# Fitting a minibinder to a basic patch on a YlxR domain

An arginine projects from a short helix in the middle of this site, with a lysine and more arginines around it. The target is a YlxR domain-containing protein from Actinomycetota, possibly just one domain of it. Every structure and outcome here is a model's reasonable guess, not a measurement.

Target sequence: MRTCIGCRERSAPAGLLRVVLRDGDVVPDPDAALPGRGAWLHPACLETAERRKAFTRALRTTQAPSTSALRAYTARMSISVAMDAQGPTATPRPRSGQTG

The starting binder has 67 residues, forming two helices joined by a loop: MSKKKLTKKEIDEIIDRMVNSAISAFLSQNGLKEYDPDNKAVAKFDKAMDKMIEELEEILEKEAEED

A model of the two together, with the target as the first chain:
Amino acid sequence: MRTCIGCRERSAPAGLLRVVLRDGDVVPDPDAALPGRGAWLHPACLETAERRKAFTRALRTTQAPSTSALRAYTARMSISVAMDAQGPTATPRPRSGQTG
Amino acid sequence: MSKKKLTKKEIDEIIDRMVNSAISAFLSQNGLKEYDPDNKAVAKFDKAMDKMIEELEEILEKEAEED
């Protein structure tokens, strides 16, 4: 069980995304393999975590880190699930075409 | 009371400093080396901090607009 830093609920690790700090950026660590201080959140809780300064607290930074890469990653997770169920277009495979 | 206005940036920096100081004091008082969200005491403290930050941000908006 891990605690989501956004909503503060405990959840199975399979439903959570690990993130780490790199050069002031919060980066996704989906394999939980990257070294360093990490945090866990539901992808849907990203905005809540930002509003609560949860990345700053859990990663012990002095100022809010950038979440652009994490936001792009979580947006692609939601799009991929929705498009597989039903959609007018093919999935663009956001993992290989990161915008940023 | 002075009509001195804090900028939003100044208030945000004050909040960040208060948060970091409170975490350091919390860890020291509880003999903890890491701020681990999975620790029950940390989880309770985090919930209190979430609420405090929300309230301080509301105060920030009022202070920045009062003139």

The central arginine is the target's R57. The binder's V19, I23, Y35 and M49 lie against it, and its D46 and D50 pair with its charge. Each round makes substitutions in the binder and is compared with the reference, the best design so far.

## The acidic patch and the connecting loop

What happens with N20Q in the first helix, P37T in the loop and D50Q in the second helix? Predicted affinity falls sharply, and the starting design remains the reference. The model cannot place the variant with confidence, so only the old contacts offer clues. The binder's N20 only grazes the target, P37 rests on the target's T3 and I5, and D50 forms salt bridges with its R8, R52 and R57. Neutralizing an acid among arginines is a plausible cause, though it is not tested alone.

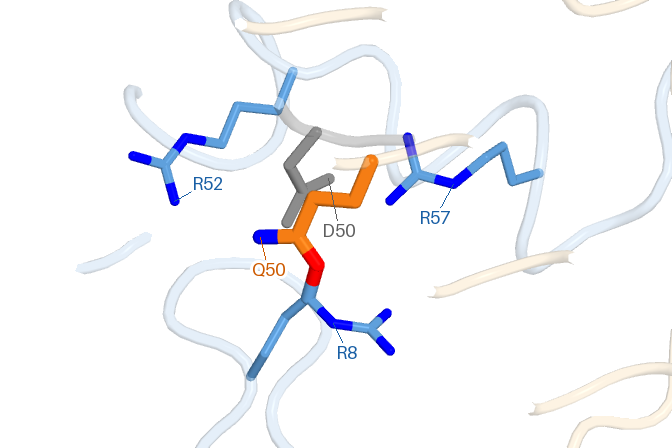
D50Q is shown with the target's R8, R52 and R57, with the old side chain gray, the new one orange and target residues blue. Here and below, any dashes link polar atoms that lie close in one sampled model; a bond that most other predictions lack is treated as absent in the text.

How do D16E in the first helix and P37A and D38F in the loop fare? They are predicted to be severely damaging and are dropped. Again no reliable pose emerges. In the reference, D16 pairs with the target's K53, while D38 pairs with its R2 and hydrogen-bonds to its T3. Phenylalanine can do neither of D38's jobs, but the longer acid at 16 or the missing proline could also contribute.

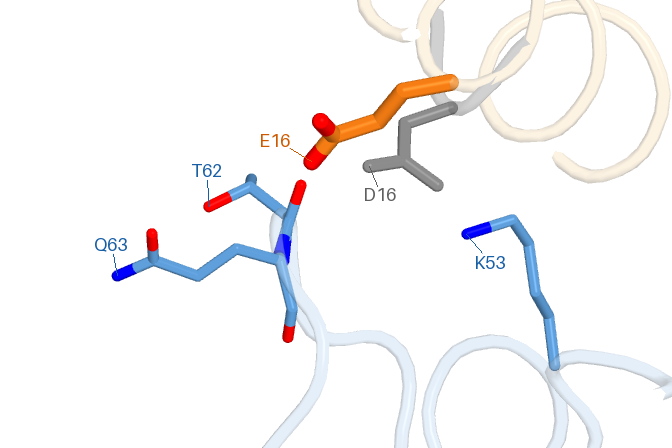
D16E is shown near the target's K53, T62 and Q63, with the variant laid onto the earlier design's pose.

## The helices beside the target's R51 to R57

What follows from I23L in the first helix and E57Q in the second? The pair is computed to be favorable and becomes the reference. Leucine lies against the target's R57 and R60, as isoleucine does. The binder's Q57 makes a hydrogen bond to the backbone of the target's R51, which the glutamate only brushes. Elsewhere, D16 gains a hydrogen bond to the target's T56, and D38 loses its R2. The new bonds may help, as may leucine's preference for helices.

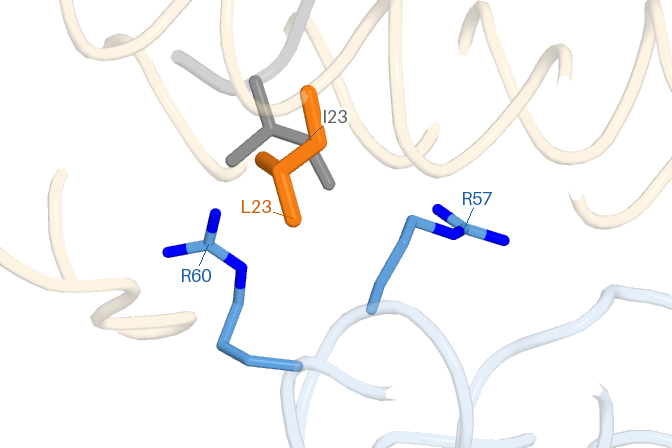
I23L is shown with the target's R57 and R60.

What do I53L and E54K do in the second helix? They are predicted to be tolerated, with no real gain, so the reference stands. The binder's L53 covers the target's R52 and K53 just as I53 does. E54K gives up salt bridges with the target's R51 and R52, which suggests that these are dispensable or that their loss is offset.

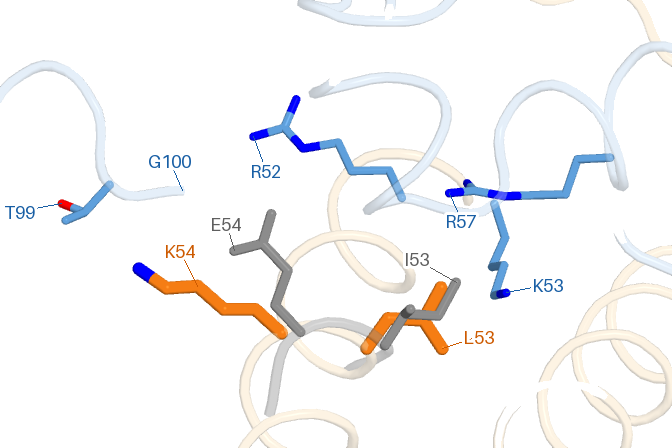
I53L and E54K are shown near the target's R52, K53 and R57, with the old binder laid onto the new pose.

How does the binder respond to D12Y, D38T, D46Q and D50R, spread over both helices and the loop? It is far less likely to bind, by the model, and the variant is discarded. Its placement is uncertain, but every replaced aspartate has a basic partner on the target: K53 for D12, R10 for D38, R8 and R57 for D46, and R8, R52 and R57 for D50. Removing these acids and putting an arginine among arginines probably turns attraction into repulsion.

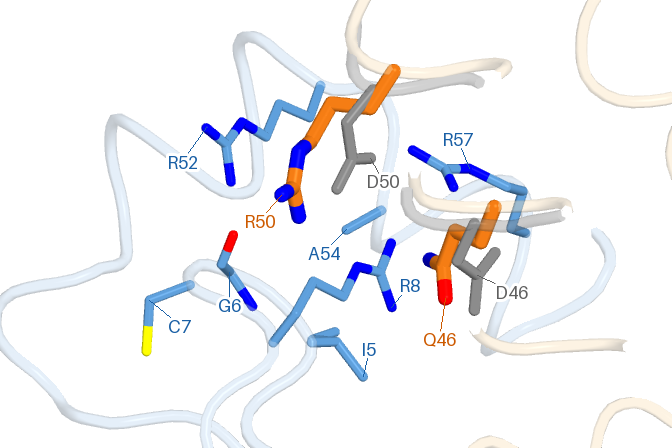
D50R and D46Q are shown near the target's R8, R52 and R57, with the variant laid onto the earlier design's pose.

## The first helix and the target's R60 to A64 loop

What comes of D16N and N20Y in the first helix, E34D in the loop and K47E in the second helix? Predicted affinity rises, and this design takes over as the reference. The binder's N16 gives up the salt bridge with the target's K53 but hydrogen-bonds to its T56 and T61 and to the backbone from T61 to Q63. An amide both donates and accepts hydrogen bonds, which suits an exposed loop.

The binder's Y20 lies across the target's R60, T61 and T62, where asparagine makes a hydrogen bond to the backbone. D34 pairs with the target's R37 and R60, whereas E34 has no lasting partner, and position 47 has none before or after. The binder's E13 also reaches the target's A64. The credit belongs to the set as a whole.

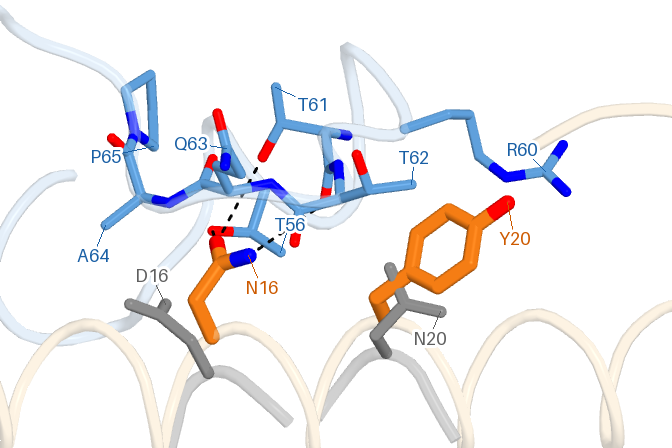
D16N and N20Y are shown with the target's T56 and R60 to P65.

Where do I15E in the first helix and Y35F in the loop lead? They are computed to be unfavorable and are not kept. E15 adds a salt bridge with the target's K53, and F35 keeps tyrosine's contacts with its R57 and A58. However, the binder's E13 leaves the target's A64, and N16 loses the backbone of T61. A charge in place of isoleucine may unsettle the helix, although the missing tyrosine hydroxyl could also matter.

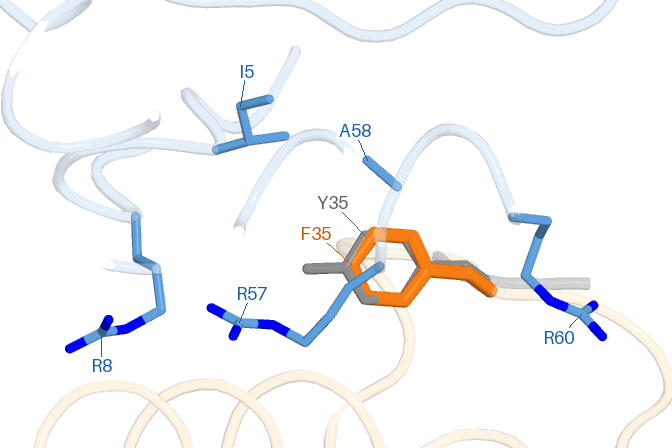
Y35F is shown near the target's R8, R57 and A58.

What about Y20M in the first helix with D34Q in the loop? Predicted affinity falls, leaving the reference unchanged. Methionine touches the target's T56 and R60 but no longer covers T61 and T62. Neutral Q34 loses the salt bridges to the target's R37 and R60, and the binder's E13 and N16 lose contacts too. A broad ring and a short acid appear to hold this edge better.

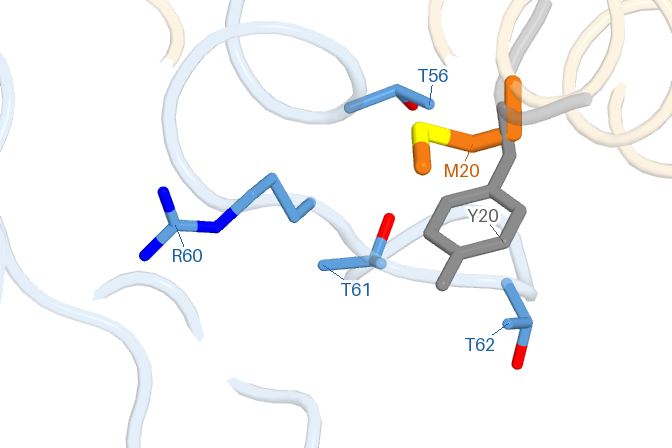
Y20M is shown with the target's T56, R60, T61 and T62.

What is the effect of E13D and Y20D in the first helix, D34E in the loop and I53D in the second helix? The combination is predicted to be damaging and is set aside. The binder's D20 and D53 gain salt bridges with the target's R60 and K53, respectively, but replace larger packing surfaces. The shorter D13 loses its hold on the target's A64, E34 scarcely meets its R37, and N16 loses bonds to T61 and T62. Extra negative charge seems a poor substitute for fit.

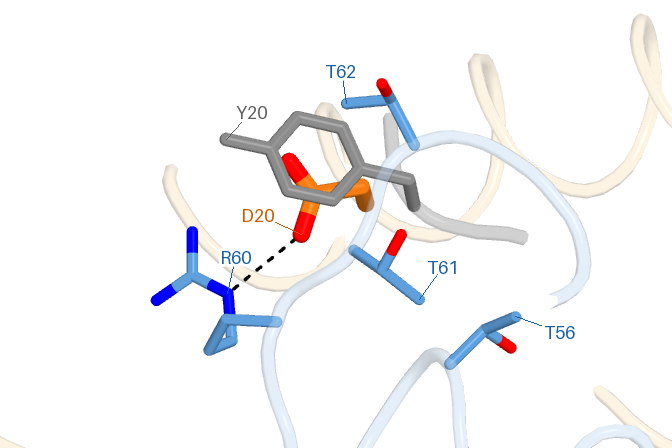
Y20D is shown with the target's T56, R60, T61 and T62.

## The rim and the pocket around the target's R57

What changes with Q57R and E58A in the binder's second helix? Predicted affinity stays about level, and the reference is retained. The binder's Q57 only skims the target in this reference. Its replacement hydrogen-bonds to the backbone of the target's R51 but brings two positive charges close, and these effects may cancel. Neither residue at binder position 58 makes a lasting contact.

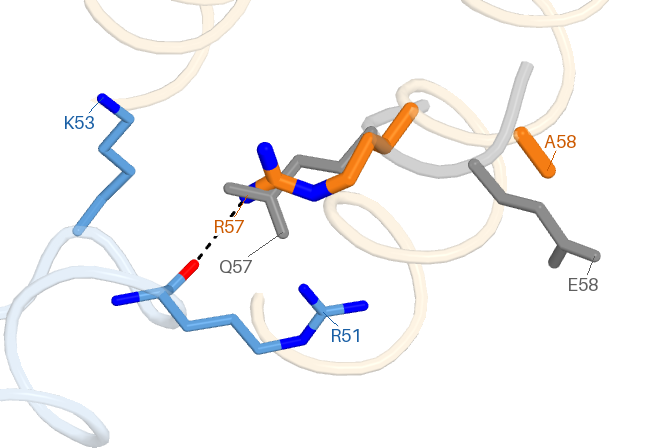
Q57R and E58A are shown with the target's R51 and K53.

How does L23F in the first helix fare alongside E63L in the second? The variant is less likely to bind, by the model, and is dropped. F23 meets the target's R57 as leucine does, binder position 63 stays clear of the target, and N16 loses a hydrogen bond to the target's T61. The ring may fit less comfortably, but the contacts explain little.

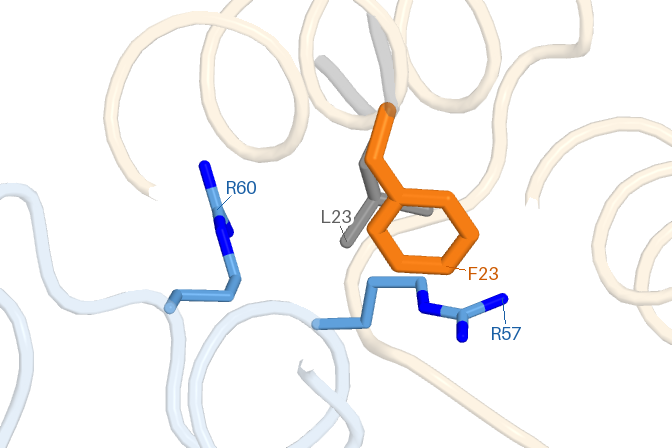
L23F is shown with the target's R57 and R60.

What results from D38E in the loop, Q57R in the second helix and D67Q at the C-terminus? The set is predicted to be advantageous and becomes the reference. The binder's D38 hydrogen-bonds to the target's T3, while the longer E38 lies against that threonine and reaches its backbone. The binder's R57 bonds to the backbone of the target's R51 and rests against that residue, while the binder's E54 pairs with R51, perhaps easing the repulsion. Position 67 stays out of contact. Since Q57R brings no gain with E58A, D38E is an appealing explanation, though an unproven one.

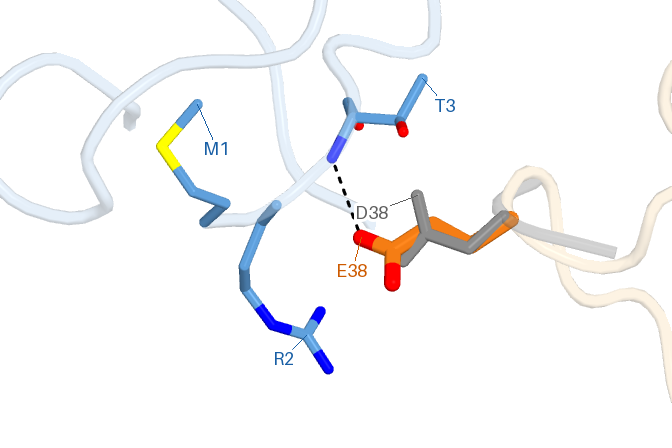
D38E is shown with the target's M1, R2 and T3.

What do L23Q and L27F bring to the first helix? They are computed to be unfavorable, so the reference holds. Q23 adds a hydrogen bond to the backbone of the target's R57, and F27 leans on its R60, which leucine hardly reaches. Meanwhile the binder's D34 loses its salt bridge with R60, and V19 parts from the target's T56. The new contacts may be displacing more useful ones.

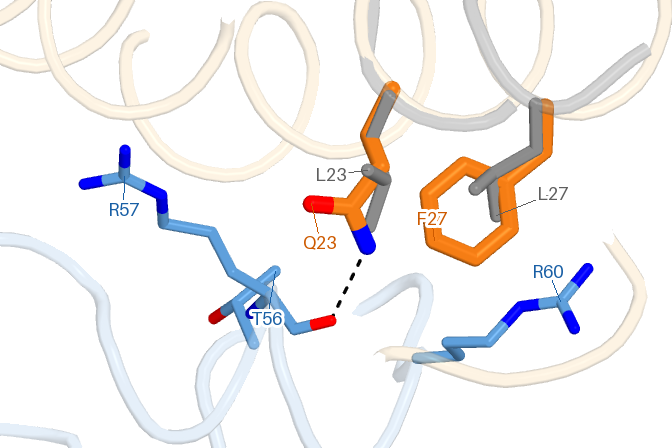
L23Q and L27F are shown with the target's T56, R57 and R60.

## The outer surface and the acids facing the target

What happens with E10V in the first helix and A48D in the second? The design is more likely to bind, by the model, and replaces the reference. Neither position touches the target steadily before or after, and the only change at the interface is a lost hydrogen bond from the binder's D46 backbone to the target's R57. The contacts do not explain this gain.

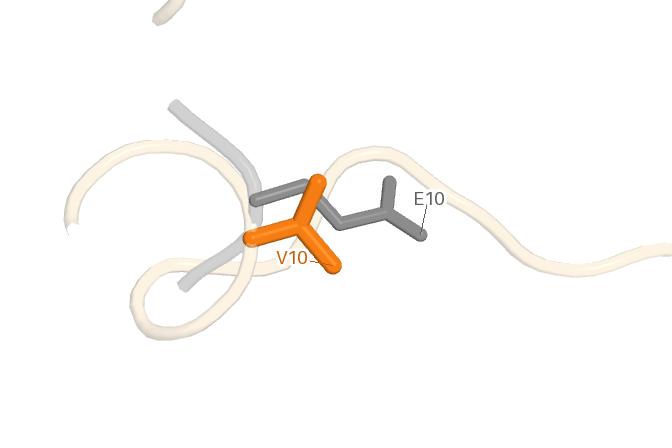
E10V is shown, with no target residue close enough to be drawn.

How do D12E in the first helix, D34F in the loop and D46Q in the second helix turn out? Predicted affinity falls steeply, and they are discarded. The model finds no dependable arrangement for the complex. D12E keeps the charge facing the target's K53, but D34F removes the partner of its R37 and R60, and D46Q removes a partner of its R8 and R57. D46Q appears in two heavy losses, which casts suspicion on it without isolating it.

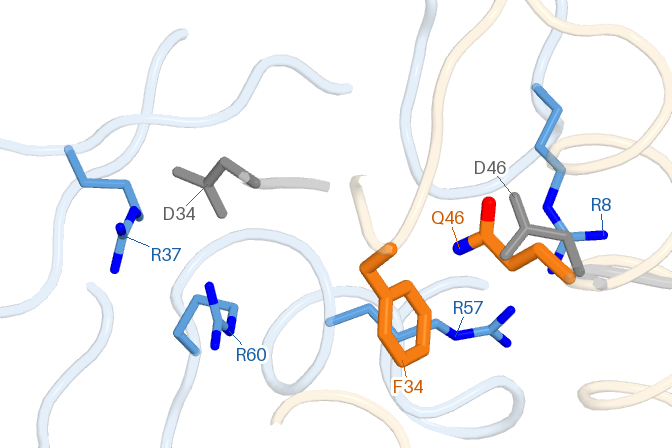
D34F and D46Q are shown near the target's R8, R37, R57 and R60, with the variant laid onto the earlier design's pose.

What do S24A in the first helix and D50E in the second do? They are predicted to be tolerated, without improving on the reference, which stays. The binder's S24 has only a glancing contact with the target's R60 to lose. E50 keeps the salt bridges with the target's R52 and R57 but loses R8. Set beside the variants carrying D50Q and D50R, this suggests that charge matters more here than exact length.

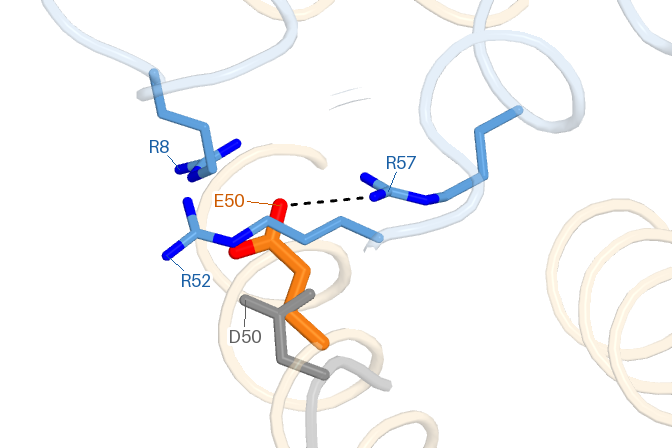
D50E is shown with the target's R8, R52 and R57.

## The whole interface

The best design is the reference established by E10V and A48D. It also carries D16N, N20Y, I23L, E34D, D38E, K47E, E57R (by way of glutamine) and D67Q. It is computed to be far more favorable than the start, and the model is confident of its interface.

Its sequence is: MSKKKLTKKVIDEIINRMVYSALSAFLSQNGLKDYDPENKAVAKFDEDMDKMIEELREILEKEAEEQ

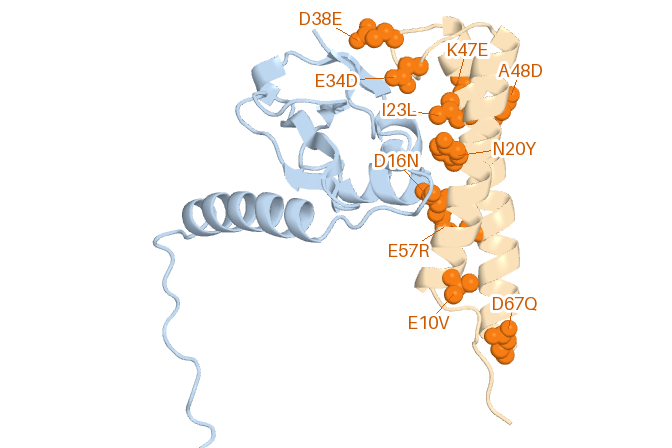
The whole final complex is shown with the target pale blue, the binder pale orange and the side chains that differ from the start as orange spheres.

The predictions favor acids placed against the target's basic residues: binder D46 and an aspartate or glutamate at 50 for the cluster of R8, R52 and R57, D12 for K53, and D34 for R37 and R60. They also favor hydrophobic cover along the stems of the target's K53 and R57, supplied by binder I15, V19, L23, Y35, M49 and an isoleucine or leucine at 53. Along the target's R60 to A64 loop, the preferred combination is E13, an amide at 16 and a tyrosine at 20, while P37 and E38 meet the target's T3.

The model disfavors designs that strip the acids from 34, 38, 46 or 50, that trade packing residues at 15, 20 or 53 for acids, or that put phenylalanine or glutamine at 23. Because these substitutions are all tested in groups, the overall pattern is firmer than the verdict on any one position.